Scientist: The starting design is a 68-residue minibinder: MTVEEAEKKIKEYLKEKGVKKYSDEVVRVAAEGAVNGKYDDDFYMALYILMGDKPEELLEFLKKAVKQ

Its target is a probable chorismate pyruvate-lyase from Thiomonas: MPVHRVRRIASPPSETWPPARPAARRSGLESWLTDAGSLTRRLRQHSTQFELRLLRHGAARALRDEYPLLGLPQGRKVWRRDVLLIADGVPRVLGHSVCRLDALRGPWRLLRHLGIKPVGDAVFTRAQTRRSDLRVRLLRASHPLCRVRHAAQRDGPHWARRSSFVYRGSALWVSEVFFFPETA

This is the structural model for those sequences.
Amino acid sequence: MPVHRVRRIASPPSETWPPARPAARRSGLESWLTDAGSLTRRLRQHSTQFELRLLRHGAARALRDEYPLLGLPQGRKVWRRDVLLIADGVPRVLGHSVCRLDALRGPWRLLRHLGIKPVGDAVFTRAQTRRSDLRVRLLRASHPLCRVRHAAQRDGPHWARRSSFVYRGSALWVSEVFFFPETA
Amino acid sequence: MTVEEAEKKIKEYLKEKGVKKYSDEVVRVAAEGAVNGKYDDDFYMALYILMGDKPEELLEFLKKAVKQ
């Protein structure tokens, strides 16, 4: 099985989150926020028990700032997948993925069969996938991704990152929210 | 071999490995890639979805099965 380093592309003009650098340096989480590798593998290596819990997948609304990234009008249903990465019983990361519904009849059609397997690892199987630069933001407690009650011990604020994976011109946007109670 | 024959071999392999839950669509993608010698990105993603941490085992099985 070829596992390729994913080639990079520029973030689209509609991306409003700032570049990971220098913002990630102030977070105490720079190595996590800028890690181009598998977060799932990294969390497993630092835990005795690891669980990926599927919170939802299927047709749903995206977040307000995601519609310009997807080229869709506000309120349009998209394919959405939310997972919780749990290490030693503690939720550590919320994974939030969106793409256009029509992509599930084309470049991303296999995503609906992913089950509890990490989306990040799946996209690394594709040699032709390109990845946009990682963007980061400190999300306030009121942010919808911070308000996933079973995901965190506190509502926020939480650092998040996002980037897109582009395959055959079709983007899959992946956001990860880090529920780390301290920087270590 | 035909795609249908490859699908059956994949399903038998998955049963032997204890994989009880899978999509017929993913099995067909893997079977078509193997029969047609088309090891493209969809093929590899299908192997990952079917076998998780051990997609290389399924790849080697399919290469061997198609040569016979």
């Amino acid at each position: 099985m070829p596992v390729h380093r994913v080639r990079r592309i520029a973030s689209p003009p509609s991306e409003t989150w700032p570049p990971a650098r220098p913002a990630a340096r102030r977070s105490g989480l720079e190595s996590w926020l800028t890690d181009a590798g598998s977060l799932t593998r990294r969390l497993r290596q630092h835990s005795t028990q690891f669980e990926l819990r599927l919170l939802r997948h299927g047709a749903a609304r995206a977040l307000r700032d995601e519609y310009p990234l997807l080229g869709l009008p506000q309120g349009r249903k998209v394919w959405r997948r939310d997972v919780l990465l749990i290490a030693d019983g503690v939720p550590r990361v919320l994974g939030h993925s969106v793409c256009r519904l029509d992509a599930l009849r084309g470049p991303w059609r296999l995503l609906r069969h992913l089950g509890i397997k990490p989306v990040g690892d799946a996209v690394f199987t594709r040699a032709q996938t390109r990845r946009s630069d990682l963007r980061v933001r400190l999300l306030r407690a009121s942010h919808p991704l911070c308000r996933v009650r079973h995901a965190a011990q506190r509502d926020g604020p939480h650092w998040a990152r996002r980037s897109s994976f582009v395959y055959r011109g079709s983007a899959l946007w992946v956001s990860e929210v880090f529920f780390f109670p301290e920087t270590a | 071999m035909t795609v249908e024959e490859a699908e059956k071999k994949i399903k038998e392999y998955l049963k032997e490995k204890g994989v009880k839950k899978y999509s017929d669509e993913v099995v067909r993608v893997a079977a078509e890639g193997a029969v047609n010698g088309k090891y493209d990105d969809d093929f590899y993603m299908a192997l990952y979805i079917l076998m998780g941490d051990k997609p290389e085992e399924l790849l080697e099985f399919l290469k061997k099965a198609v040569k016979q």

How does the binder sit?

Colleague: All structures and binding outcomes here come from a prediction model, not from measurement. The binder's third helix lays M45, Y48 and I49 across a target patch including L110, L114 and A122, while its D42 forms salt bridges with target R109 and R126. On the binder's second helix, E25 pairs with target R109 and R112 and hydrogen-bonds to target H113.

Scientist: Does mutating the binder from E to W at position 25 and I to W at position 49 improve or spoil binding?

Colleague: It is predicted to spoil it badly, with no reliable placement. Tryptophan cannot replace E25's salt bridges, and may be too bulky where I49 meets target L110 and H113. The start remains the working design.

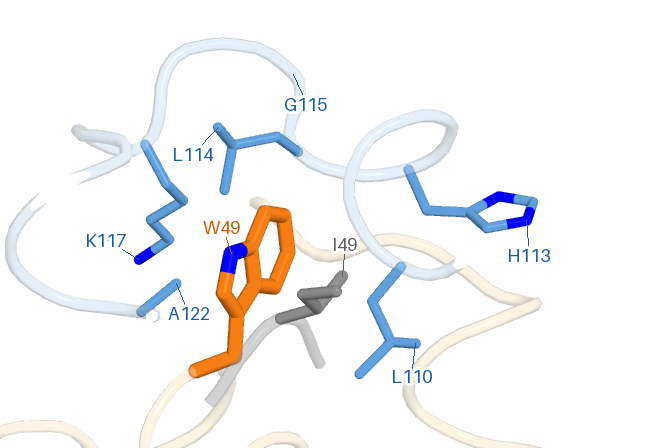
I to W at position 49 near target L110 and H113, with the old side chain gray, the new orange and target residues blue. In every panel, a dashed line is a polar contact in that particular model; the text follows the consensus of the predictions, so the two can differ.

Scientist: Label this step gain, loss or neutral: M to Y at position 45, I to R at position 49 and L to W at position 59.

Colleague: A large predicted loss, with no convincing bound arrangement. Binder M45 and I49 both rest against target L110, where bulk or charge may fit poorly. Binder L59 only grazes target M1.

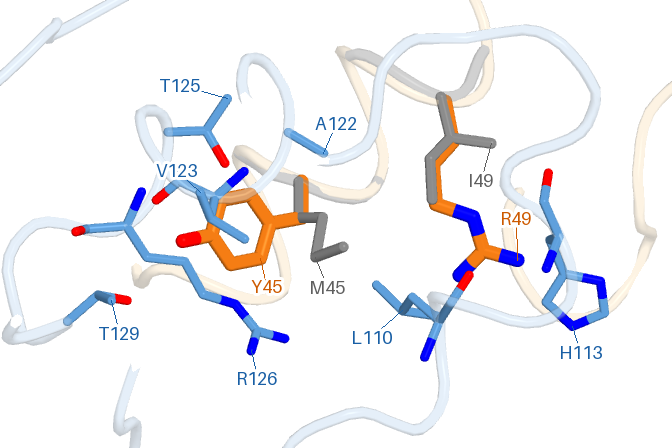
M to Y at position 45 and I to R at position 49, overlaid on the earlier pose near target L110 and R126.

Scientist: Is I to M at position 49 with P to H at position 55 a downgrade from the working design?

Colleague: Yes, a predicted downgrade. Methionine keeps isoleucine's contacts and adds target L114, but histidine, in the fourth helix, loses proline's contact with target M1. Either mutation could be responsible.

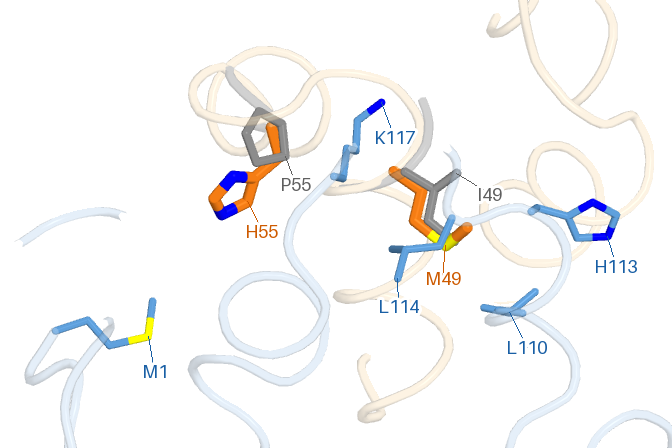
I to M at position 49 and P to H at position 55, with target M1, H113 and L114.

Scientist: Do D to W at position 42, Y to N at position 44 and I to V at position 49 help or hurt?

Colleague: They improve predicted binding, giving a new working design. W42 trades salt bridges for packing against target P107, R109, L110, R126 and Y167; a broad ring can cover both nonpolar residues and arginine stems. N44 exchanges target P2 for T125, and V49 exchanges target L110 for L114.

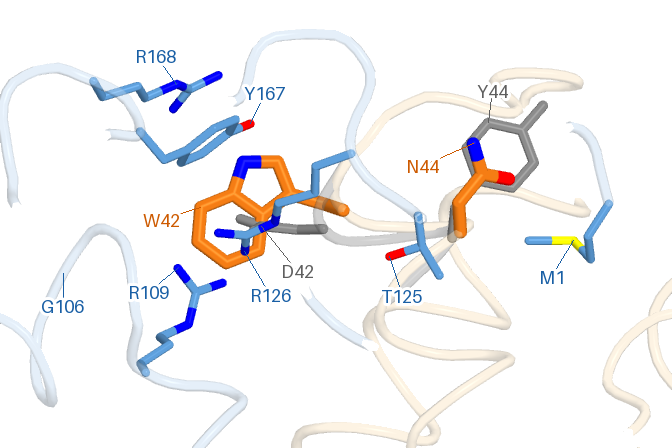
D to W at position 42 and Y to N at position 44, with target R109, T125, R126 and Y167.

Scientist: Gain, loss or neutral for E to R at position 25, M to A at position 51 and E to R at position 56?

Colleague: A heavy computed loss, leaving the placement uncertain. Position 25 turns positive beside target R109, suggesting repulsion. Binder M51's faint contact with target K117 and E56's packing against target M1 may also matter.

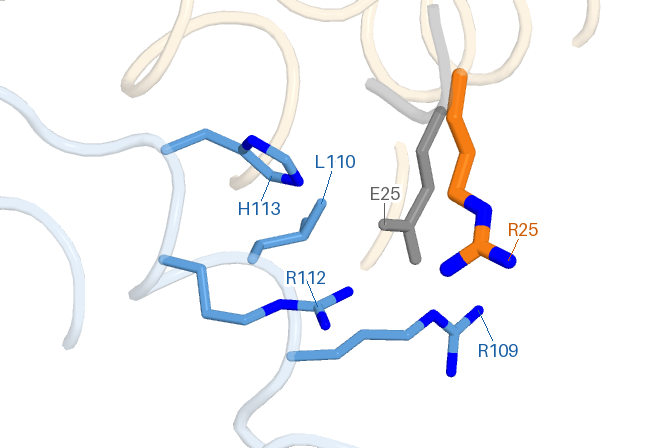
E to R at position 25, with target R109, R112 and H113.

Scientist: Are A to L at position 6, W to D at position 42 and N to Y at position 44 a downgrade?

Colleague: Yes, as modelled. Position 6 has no lasting target contact either way. D42 regains its salt bridges and Y44 returns to target P2, suggesting that W42 and N44 are the better pair, though L6 could affect the binder's fold.

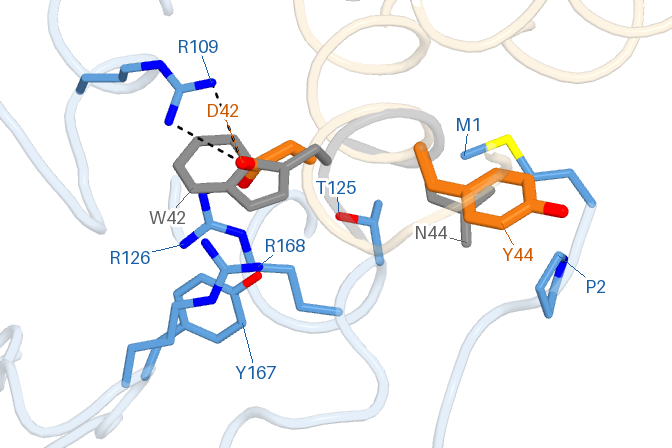
W to D at position 42 and N to Y at position 44, with target P2, R109 and R126.

Scientist: Do E to L at position 25, Y to M at position 48 and E to Y at position 56 improve or spoil binding?

Colleague: They are expected to spoil it severely, and no dependable complex emerges. Leucine lacks E25's charge, methionine removes the ring lying along target L114, K117, D121, A122 and T125, and tyrosine adds bulk near target M1.

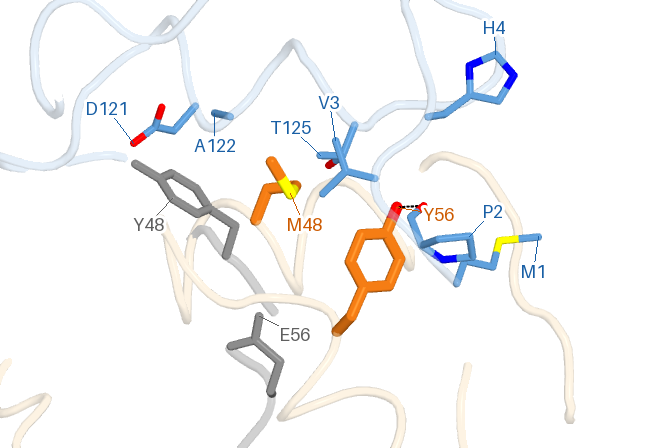
Y to M at position 48 and E to Y at position 56, with target M1, D121 and T125.

Scientist: How would you label P to A at position 55?

Colleague: A predicted gain, which joins the working design. The contacts don't explain it: both residues touch target M1, binder Y48 loses a hydrogen bond to target P118's backbone, and binder D53 approaches the like-charged target D121. Alanine may simply suit the helix better.

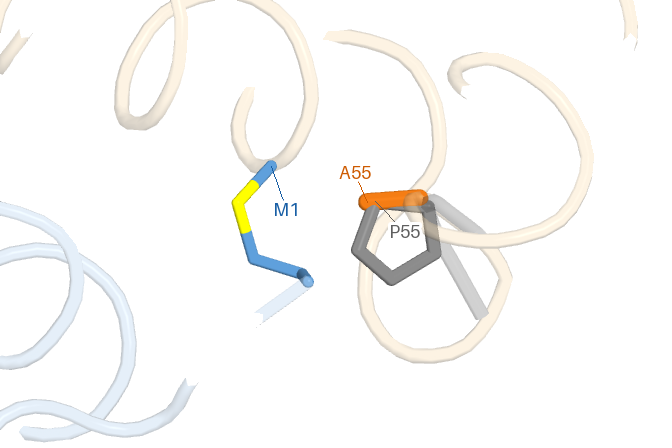
P to A at position 55, with target M1.

Scientist: Is V to A at position 29 a downgrade?

Colleague: Yes, a large predicted one. Valine only brushes target R109 and L110, and alanine loses even that. So small a contact hardly explains the drop; perhaps valine also supports the binder's own helix packing.

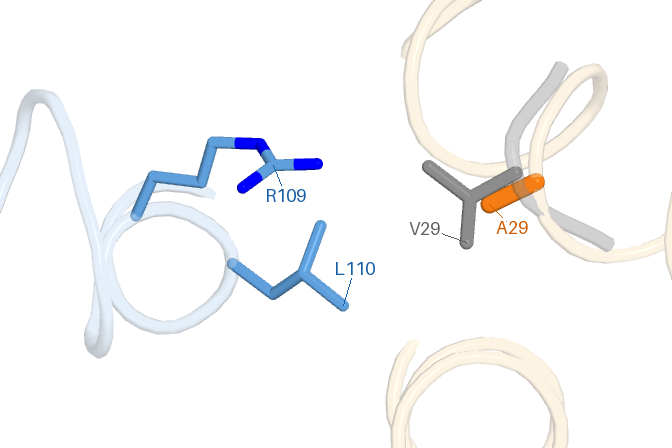
V to A at position 29, with target R109 and L110.

Scientist: Do V to A at position 26, L to K at position 47 and L to S at position 50 help or hurt?

Colleague: They greatly hurt predicted binding, leaving no trustworthy pose. The original side chains meet target H113, M1 and, faintly, K117, respectively. Shrinking them or making them polar may undermine both interface and fold.

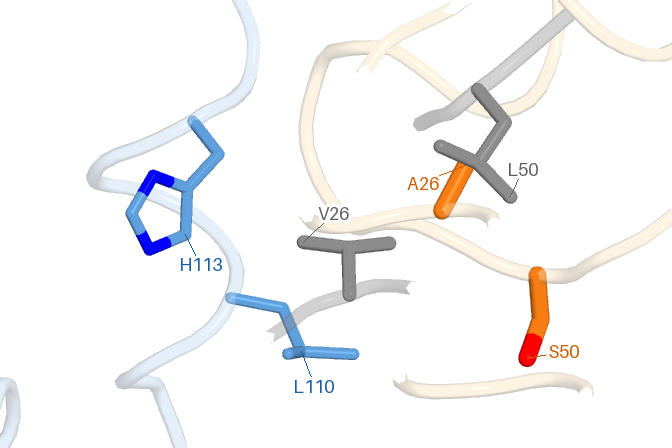
V to A at position 26 and L to S at position 50, overlaid on the earlier pose near target L110 and H113.

Scientist: Gain, loss or neutral for E to R at position 25, N to A at position 44 and L to E at position 47?

Colleague: A steep modelled loss, without a settled placement. Arginine would face target R109 and R112, glutamate's former partners. The other mutations alter residues touching target M1, so repulsion is only one candidate.

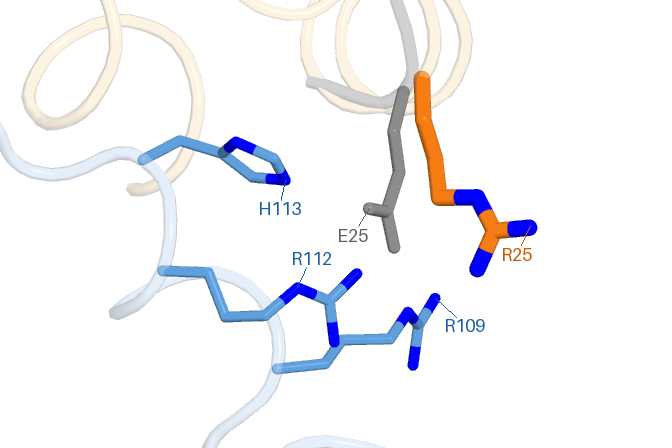
E to R at position 25, overlaid on the earlier pose near target R109 and R112.

Scientist: Are V to I at position 29, W to D at position 42 and Y to E at position 48 a downgrade?

Colleague: Yes, a severe one in the prediction. I29 keeps valine's light contacts, but D42 gives up the ring's packing for salt bridges. E48 loses target L114 and K117 and brings negative charge beside target D121.

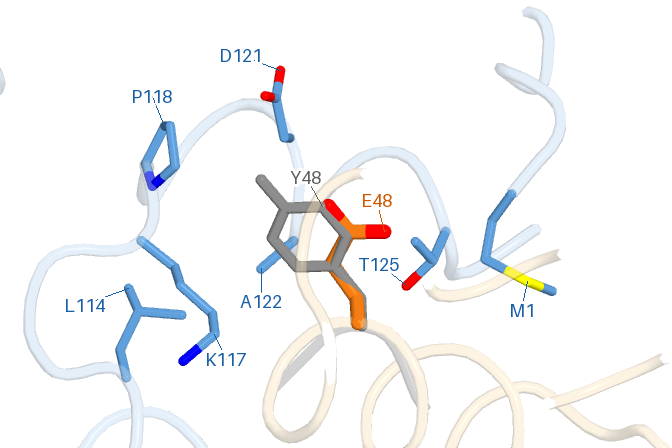
Y to E at position 48, with target L114, K117 and D121.

Scientist: Does E to R at position 25 with M to F at position 51 improve or spoil binding?

Colleague: It sharply spoils computed binding, and the pose is unresolved. Binder M51 only skims target K117, so losing E25's salt bridges seems the likelier cause.

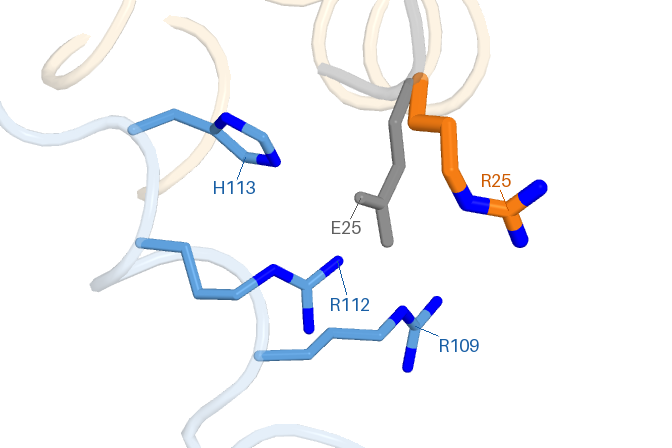
E to R at position 25, laid onto the earlier pose beside target R109, R112 and H113.

Scientist: How would you label L to A at position 47 with E to A at position 56?

Colleague: A predicted gain, carried into the working design. Both positions largely withdraw from target M1, while binder N44 gains a hydrogen bond to target T125's backbone. Smaller side chains may let the third helix settle better.

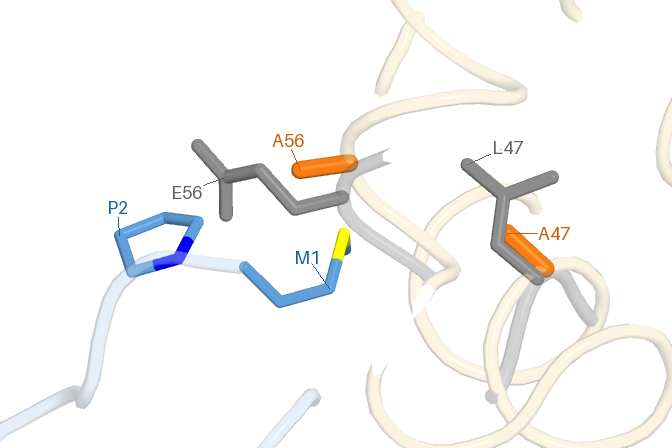
L to A at position 47 and E to A at position 56, with target M1 and P2.

Scientist: Are V to Y at position 49, K to T at position 54 and K to R at position 63 a downgrade?

Colleague: Yes, a major predicted downgrade, with no credible placement. Neither lysine steadily contacts the target, so suspicion falls on tyrosine crowding valine's place against target H113 and L114.

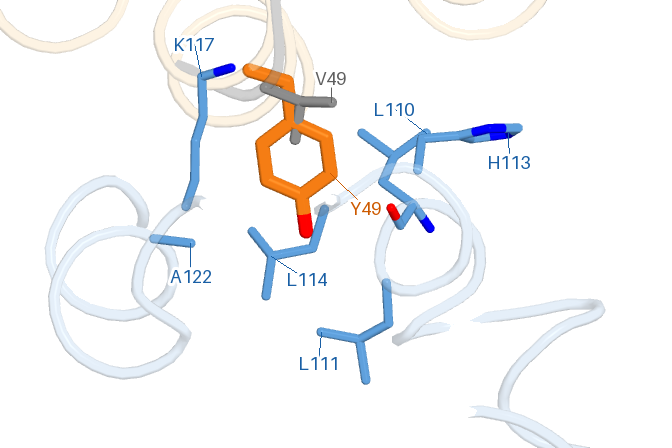
V to Y at position 49, with target H113, L114 and K117.

Scientist: Which design comes out best overall?

Colleague: The one carrying W42, N44, A47, V49, A55 and A56, predicted to bind far better than the start, with a confidently modelled interface: MTVEEAEKKIKEYLKEKGVKKYSDEVVRVAAEGAVNGKYDDWFNMAAYVLMGDKAAELLEFLKKAVKQ

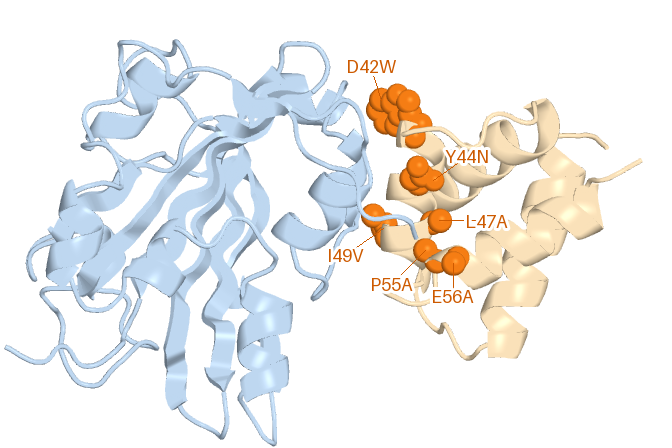
The final complex, with the target pale blue, the binder pale orange and mutated side chains as orange spheres.

Scientist: What does this target want from a binder?

Colleague: The predictions favor a nonpolar, aromatic face on the third helix: W42 against target R109, R126 and Y167, M45 on target L110, Y48 along target L114 and A122, and compact V49 beside target H113. Binder V26 and V29 add packing from the second helix.

Around that face, they favor acidic E25 opposite target R109 and R112, and short polar D41 and N44 hydrogen-bonding to the target backbone. Binder S23 hydrogen-bonds to target H113, and binder D53 pairs with target R41. Near target M1, alanines suit positions 47, 55 and 56.

They disfavor shrinking V29, and variants that remove the acid at 25, put long or bulky residues at 49, or drop the rings at 42 and 48. Only positions 29 and 55 are mutated alone, so the other preferences are inferred from combined mutations and modelled contacts.